The site on this target, a predicted transcriptional regulator from Eubacteriales, mixes greasy and charged chemistry. Aliphatic side chains from strands and helices lie among lysines, arginines and acids, so a binder has to cover the hydrocarbon while leaving each charge a partner or access to water.

Target sequence: MGLRLVIKLKDVLRERGLTQQQLAEMSGVRRPSISEFATNARTTINKEHLLAIAKALNIRDIRELIDIVDDEKG

Starting binder, an 86-residue minibinder: MLERHMRRLEALVARIEAMGRTGEGSEEEMYRLLADLVEALQQVIDAANREGADEREMLRRLKEQLRRAGDARVEFFRRKAEQAAQ

Here is the predicted structure of the unmutated complex.
Amino acid sequence: MGLRLVIKLKDVLRERGLTQQQLAEMSGVRRPSISEFATNARTTINKEHLLAIAKALNIRDIRELIDIVDDEKG
Amino acid sequence: MLERHMRRLEALVARIEAMGRTGEGSEEEMYRLLADLVEALQQVIDAANREGADEREMLRRLKEQLRRAGDARVEFFRRKAEQAAQ
């Protein structure tokens, strides 16, 4: 129902050939938290973890990492 | 409340755009603004869903804000790279 913010972390990792464990080591963010981002398992985003991930990946264009979708057309 | 969240989002995007135009500010500051932007996007989305806002129109507006922030952020880092190469 409605609009949703998505984190495209799975796609970014695939494109760069990185594992979730490698990103955990690079960013200092615990592997379970990275898995939550990669699967969009939470509706609330940990701002400090996202910051650390984006810095570790050197994300310049935010659209690589973020999108907004409509889960259901009404 | 939706409009208050939207105004905050627009202000953050405008700040990011200003940094993109000038190249002023630090990379650390721009990463902080990214985190603030994501929080602001989530707040607008939550309010829009709660208030039953027109989803098609809201998606259009939010995607435009994301486009503006994205273009400006790319330009900011391009300018920083150019400055470092002098």
């Amino acid at each position: 129902m409605g609009l949703r913010l998505v984190i495209k972390l799975k796609d970014v990792l695939r494109e760069r050939g990185l594992t979730q464990q490698q990103l955990a080591e690079m960013s200092g963010v615990r592997r379970p938290s990275i898995s939550e981002f990669a699967t969009n398992a939470r509706t609330t985003i940990n701002k400090e973890h996202l910051l650390a991930i984006a810095k570790a990946l050197n994300i310049r264009d935010i659209r690589e990492l973020i999108d907004i979708v409509d889960d259901e057309k009404g | 409340m939706l409009e208050r969240h939207m105004r905050r989002l627009e202000a953050l995007v405008a700040r990011i755009e200003a940094m993109g135009r000038t190249g002023e500010g630090s990379e650390e500051e721009m990463y902080r603004l990214l985190a603030d932007l994501v929080e602001a996007l989530q707040q607008v989305i939550d309010a829009a869903n709660r208030e039953g806002a027109d989803e098609r129109e809201m998606l259009r507006r939010l995607k435009e804000q994301l486009r503006r922030a994205g273009d400006a952020r790319v330009e900011f880092f391009r300018r920083k790279a150019e400055q470092a190469a002098q």

All structures and outcomes here are computed, with each effect read from a comparison of modelled interfaces, and none is measured. Residues written with letter and number, such as K47, belong to the target; binder residues go by position. The binder meets the site with helix 2 (positions 28 to 49) and helix 3 (55 to 77). Each round mutates the incumbent, the best design so far.

The first round changes I to V at position 45 and E to K at position 55. The isoleucine packs on L3, R4, L5 and I68; the glutamate hydrogen-bonds to the G2 backbone but lies near like-charged D70. No net effect on binding is predicted, and the incumbent stays. Valine keeps only L3 and I68, while lysine pairs with E72, so lost packing and better electrostatics may cancel.

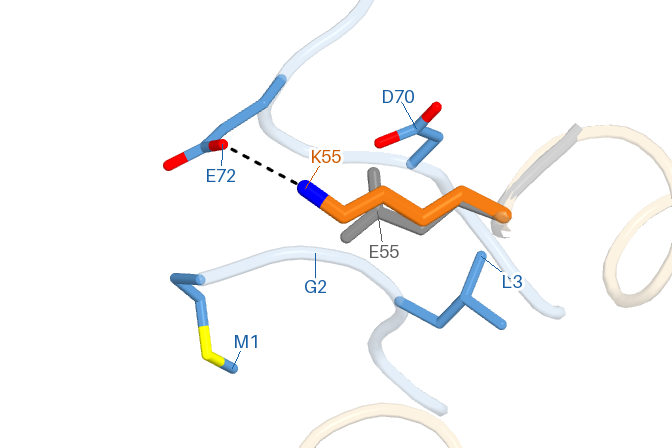
E to K at position 55 near M1, G2, L3, D70 and E72, with the old side chain gray, the new one orange and target residues blue. Only one of the repeated predictions is pictured each time, with dashes for its possible hydrogen bonds; some don't hold up in repeat predictions, and the text doesn't count them.

Next come Y to R at position 31, E to P at 55 and R to K at 67. The tyrosine covers L51, A54 and K55 and hydrogen-bonds to N58, the glutamate meets G2, and the arginine grazes R63. Carrying these, the binder is about unchanged in predicted binding, so they are dropped. The new arginine crowds like-charged K55, which loses its salt bridge to position 28; proline, resting on M1, may compensate by removing an acid near D70.

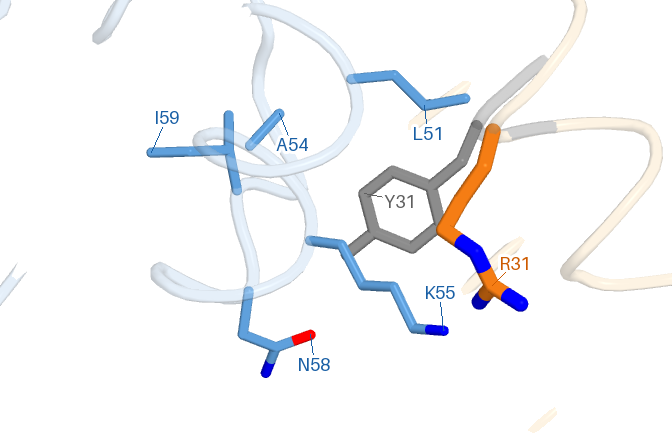
Y to R at position 31, with L51, A54, K55, N58 and I59.

Round 3 tries R to Q at position 32, L to M at 34 and D to E at 71, where the old residues pair with E48, pack on I62 and pair with R63, respectively. Were the binder to adopt them, no real change in binding would be expected, and none is kept. Methionine adds A54, while both salt bridges vanish, which suggests that neither is essential.

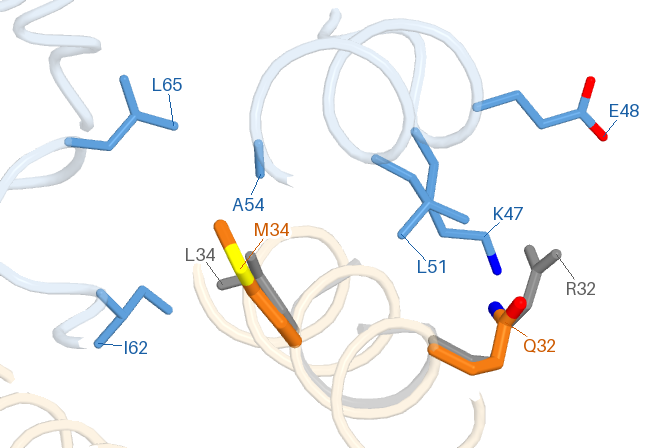
L to M at position 34 and R to Q at 32, with K47, E48, L51, A54, I62 and L65.

Round 4 makes L to I at position 62, which touches I68, and F to Q at 77, which rests on R60. The variant is predicted to bind on par with the incumbent, which stands. Both replacements keep those partners, so R60 apparently does not require an aromatic neighbor.

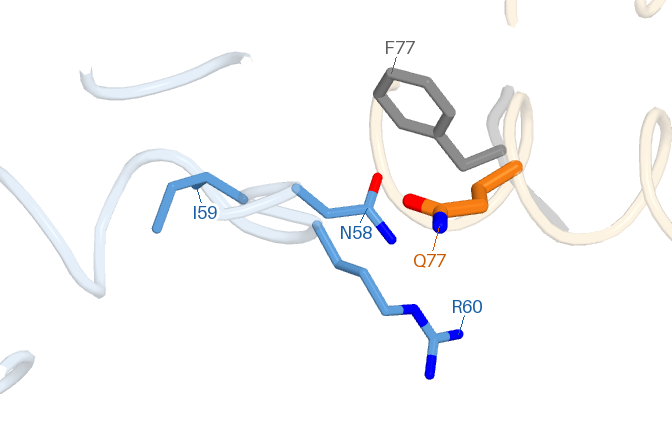
F to Q at position 77, with N58, I59 and R60.

The binder is then changed by Y to F at position 31, on L51, A54, K55 and N58, and F to Y at 77, on R60. What follows in the model is enhanced binding, and this becomes the incumbent. Phenylalanine gives up L51 and the N58 hydrogen bond but packs on A54, K55, N58 and I59, while tyrosine stays on R60. Losing the hydroxyl may let the ring settle differently, though neither mutation is tested alone.

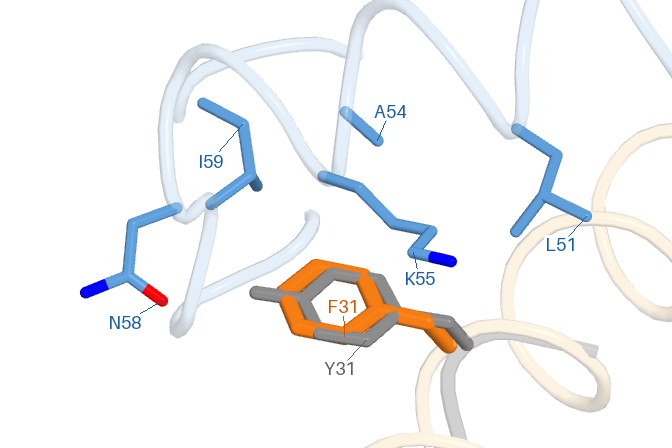
Y to F at position 31, with L51, A54, K55, N58 and I59.

Round 6 brings D to P at position 36, I to L at 45 and V to A at 74. The originals pair with K47, cover L3, R4, L5 and I68, and touch D61, respectively. The binder carrying them is impaired in predicted binding and is discarded. Leucine keeps the same partners, but alanine leaves D61 and proline loses K47. A mid-helix proline may also distort helix 2, consistent with position 31 slipping off N58 and I59.

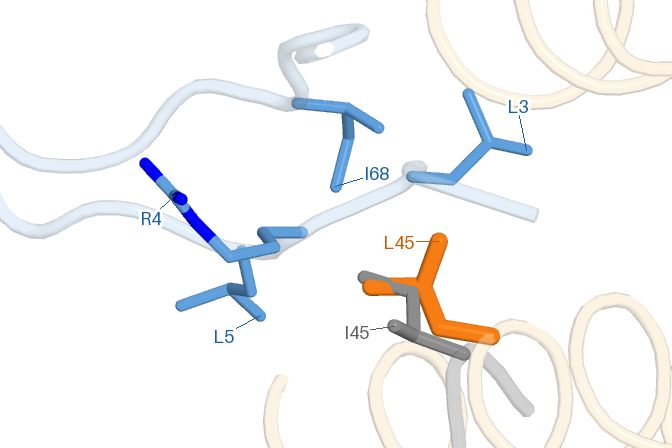
I to L at position 45, with L3, R4, L5 and I68.

In round 7, E to Q at position 55 replaces an acid near D70 and E72, and L to K at 59 replaces packing on L3, I68 and V69. The expected result is about the same binding, so the incumbent holds. Glutamine rests on G2 and lysine pairs with D70, plausibly trading hydrophobic contact for charge complementarity.

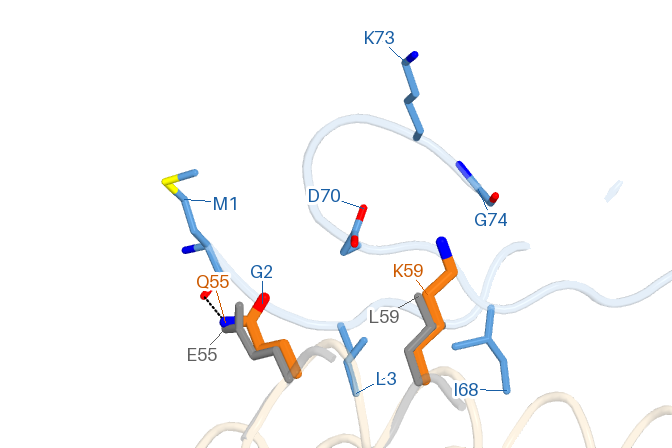
L to K at position 59 and E to Q at 55, with M1, G2, L3, I68 and D70 among the residues drawn.

Round 8 has E to G at position 28, E to D at 39 and R to S at 73. The glutamates pair with K55 and K47, and the arginine packs on R60 and hydrogen-bonds to the I59 and R60 backbone. This variant is predicted to show weaker binding than the incumbent and is set aside. Both salt bridges go, and serine retains only the R60 backbone bond. Shorter reach and a helix-loosening glycine could both contribute.

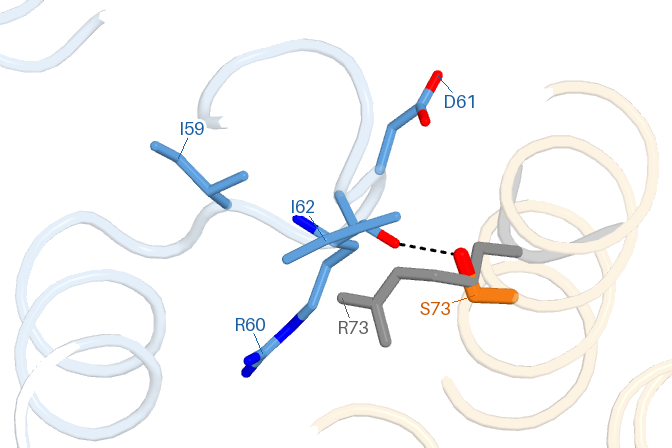
R to S at position 73, with I59, R60, D61 and I62.

Round 9 changes E to V at position 27, which has no steady contact, V to T at 38, on I45, L50 and I66, and I to V at 45, on L3, R4, L5 and I68. An enhancement of binding is predicted, and all three carry forward. Position 27 still makes no lasting contact. Valine 45 withdraws from R4 and L5, while threonine 38 and glutamine 42 pick up L5. Helix 2 may seat better, but the contacts do not single out a cause.

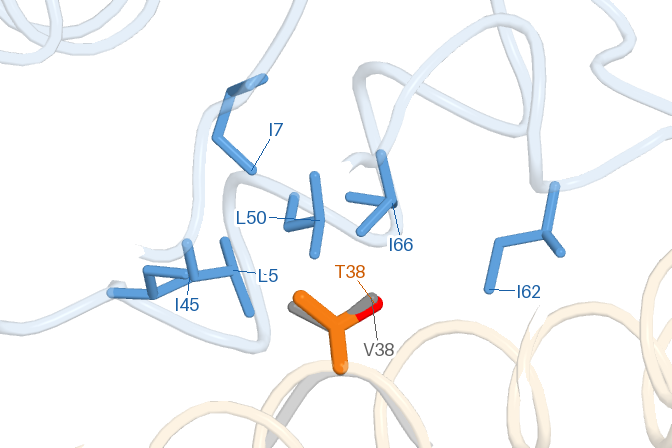
V to T at position 38, with L5, I7, I45, L50, I62 and I66.

Next are E to N at position 28, L to E at 34 and K to Y at 63. The glutamate pairs with K55, the leucine packs on A54, I59 and I62, and the lysine pairs with D67. With these, the binder is impaired in modelled binding, and the incumbent remains. Tyrosine hydrogen-bonds to D67 and the I68 backbone, asparagine scarcely reaches K55, and glutamate 34 keeps only I62. A carboxylate in that greasy patch is the likeliest cost.

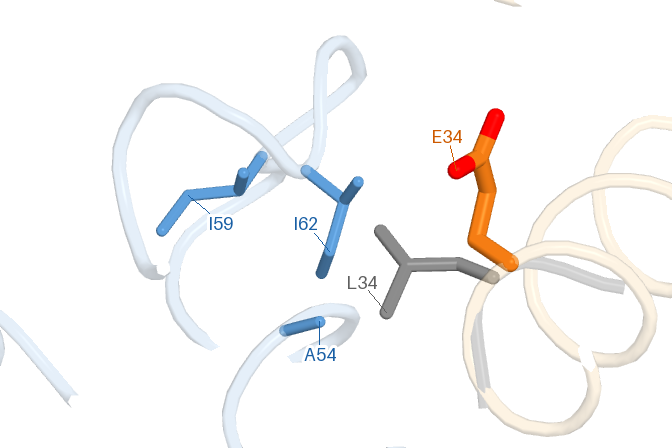
L to E at position 34, with A54, I59 and I62.

Round 11 makes L to M at position 34, on A54, I59 and I62; L to F at 41, on L5 and I68; and R to Q at 73, on the I59 and R60 loop. Were the binder to take these on, binding would be expected to improve, so they enter the incumbent. Methionine reaches L65, phenylalanine covers I66 and I68, and glutamine packs on R60 and D61 and hydrogen-bonds to the I62 backbone. Fuller hydrophobic coverage and one less positive charge beside R60 may both help; the same methionine came with no gain in round 3.

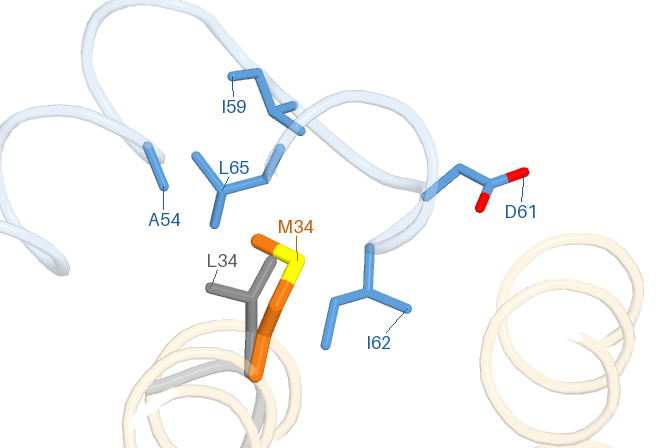
L to M at position 34, with A54, I59, D61, I62 and L65.

Round 12 tries F to I at position 31, on A54, K55 and N58; E to D at 55, on M1 and G2; and Q to K at 73, bonded to the I62 backbone. The variant is predicted to bind more weakly and is not kept. Isoleucine touches only L51 and K55, aspartate still lies near D70, and lysine bonds to the I59 backbone instead. Losing the ring or restoring a cation beside R60 could be responsible.

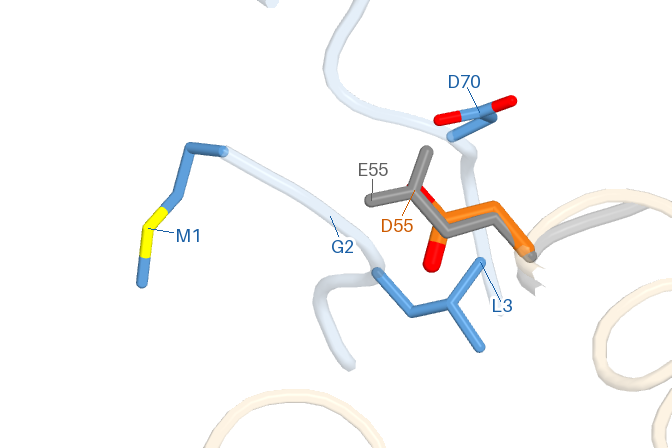
E to D at position 55, with M1, G2, L3 and D70.

The binder next receives R to M at position 32, now against L51, and Y to K at 77, against R60. No net effect on binding follows in the model, and both are dropped. Each keeps its partner, suggesting that a stretch of hydrocarbon suffices at these spots.

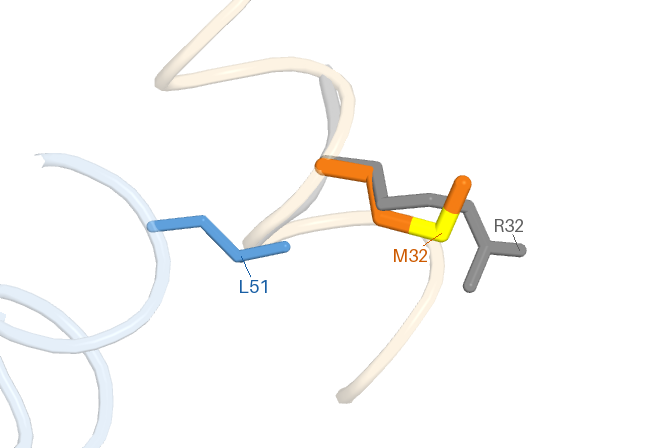
R to M at position 32, with L51.

Round 14 combines E to F at position 28, L to N at 37 and F to G at 41, replacing a salt bridge to K55, packing on I62, and packing on I66 and I68. Carrying them, the binder is severely impaired in predicted binding and is discarded. The model cannot place it reliably, so new contacts are unknown. Stripping hydrophobic side chains from successive turns of helix 2 probably undermines the interface, and perhaps the fold.

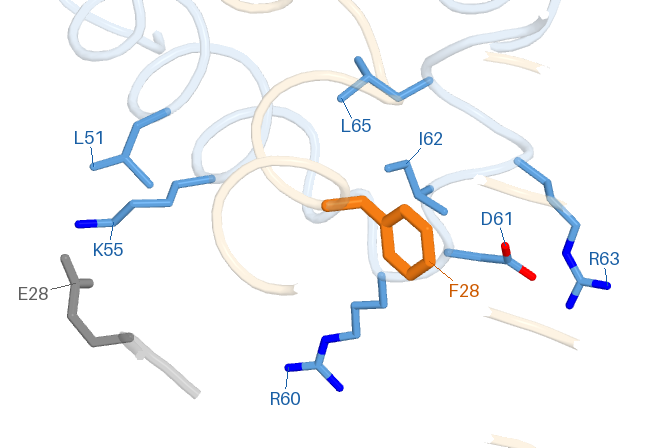
E to F at position 28, laid onto the earlier design's pose, with L51, K55, R60, D61, I62, R63 and L65.

Round 15 has V to I at position 45, on L3, R4 and I68, and R to E at 78, which lacks a steady contact. Adopting them would leave predicted binding about level, so the incumbent stays. Isoleucine regains L5 and position 78 remains free, hinting that valine alone does not explain round 9.

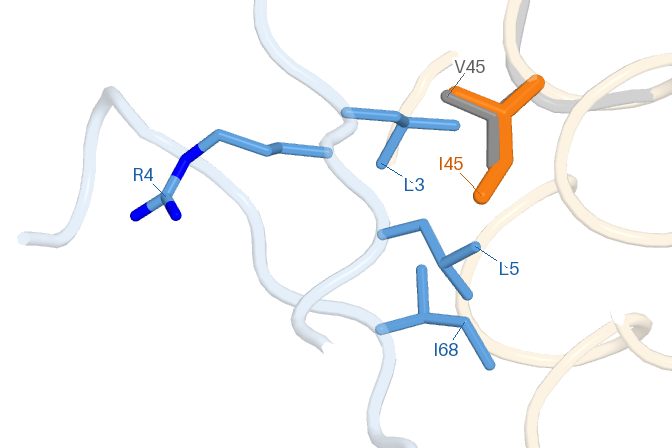
V to I at position 45, with L3, R4, L5 and I68.

Round 16 makes L to F at position 59, on L3 and I68, and L to A at 66, on I62, R63 and I66. The variant is expected to match the incumbent in binding and does not replace it. Phenylalanine extends to V69 and D70 while alanine nearly loses contact, a possibly even exchange.

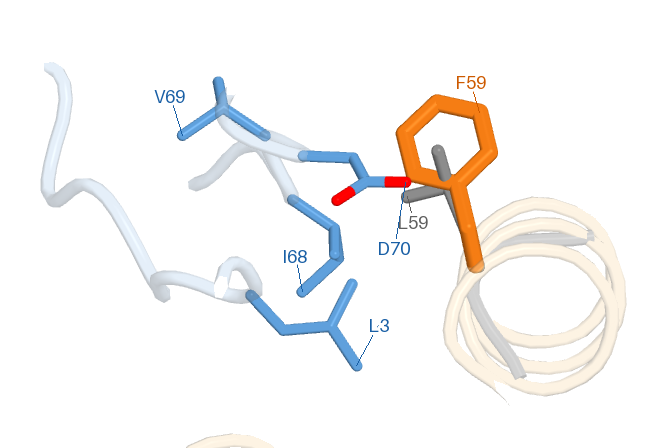
L to F at position 59, with L3, I68, V69 and D70.

Round 17 changes E to L at position 28, paired with K55; R to Q at 32, on L51; and L to V at 66, on I62, R63 and I66. No net effect on binding is computed, and none carries forward. Leucine packs on K55, so that salt bridge seems dispensable, and glutamine keeps L51. Valine retains only R63, with phenylalanine 41 perhaps compensating at I62.

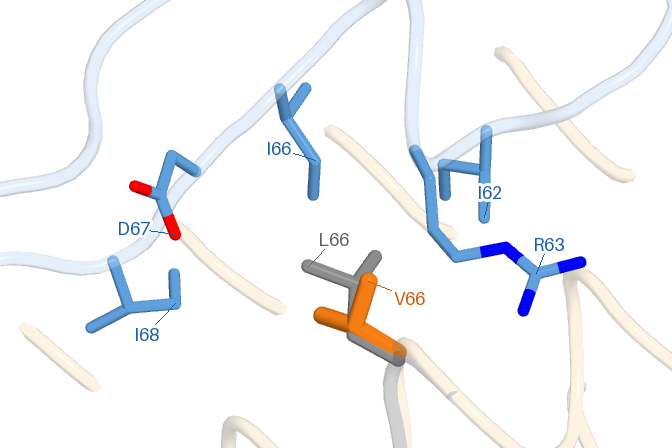
L to V at position 66, with I62, R63, I66, D67 and I68.

Then come R to Q at position 67, which brushes R63, and G to R at 70, whose backbone hydrogen-bonds to R63. With both, the binder is essentially unchanged in expected binding, and the incumbent holds. Glutamine bonds to R63 and arginine pairs with D61, but position 71 loses its R63 salt bridge, which may offset them.

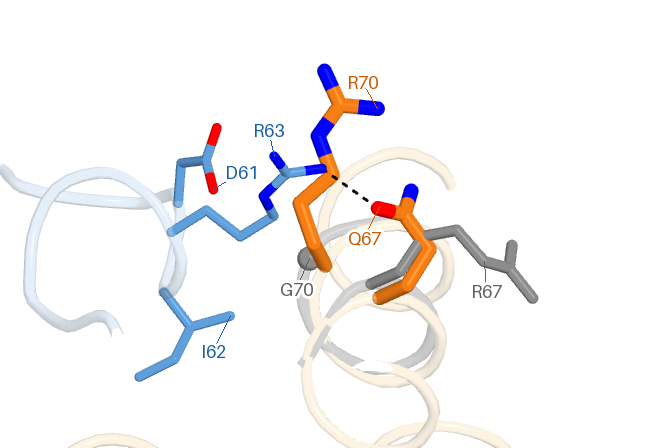
G to R at position 70 and R to Q at 67, with D61, I62 and R63.

Round 19 tries M to A at position 34, on I59, I62 and L65, and K to E at 63, bonded to D67 and the I68 backbone. The predicted result is no real change in binding, and neither is kept. Both positions lose nearly all contact, so the contacts do not explain this tolerance.

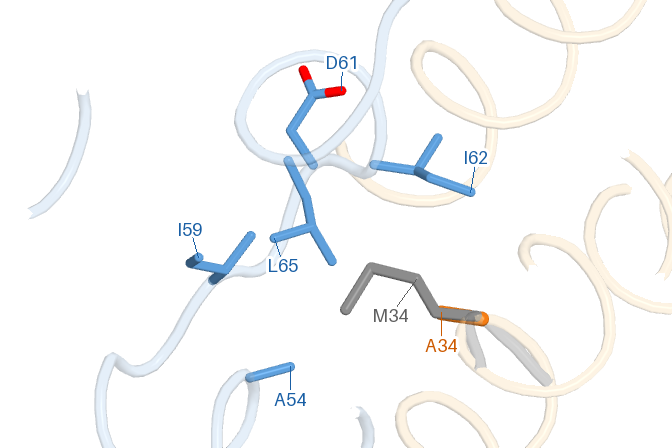
M to A at position 34, with A54, I59, D61, I62 and L65.

The best design is the round 11 incumbent, which includes the mutations of rounds 5 and 9. It has a confidently modelled interface and is predicted to bind far better than the start.

Final sequence: MLERHMRRLEALVARIEAMGRTGEGSVEEMFRLMADLTEAFQQVVDAANREGADEREMLRRLKEQLRRAGDAQVEFYRRKAEQAAQ

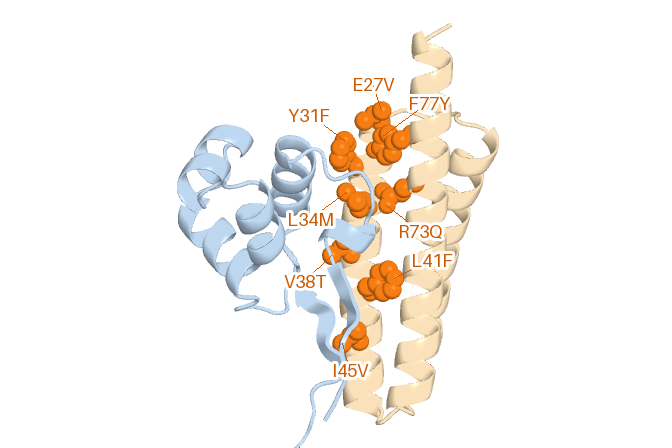
The final complex, with the target pale blue, the binder pale orange and side chains that differ from the start as orange spheres.

The predictions favor a largely hydrophobic helix 2: phenylalanine at 31 against A54, K55 and N58, methionine at 34 and leucine at 37 around I62, phenylalanine at 41 over I66 and I68, and valine or isoleucine at 45 on the target's first strand. Threonine suits 38, beside L50. On helix 3 they favor glutamine at 73 against R60, D61 and the I62 backbone, with nonpolar residues at 59 and 62 covering I68. Because mutations came in groups, these preferences are inferences.

Acids at 36 and 39 facing K47 seem worth keeping, whereas the salt bridges from 28, 32, 63 and 71 look dispensable and positions 55, 66 and 77 accept varied side chains. The predictions argue against proline or glycine within helix 2, an acid at 34 even though alanine is tolerated there, serine or lysine at 73, and above all the combined loss of hydrophobic bulk at 37 and 41.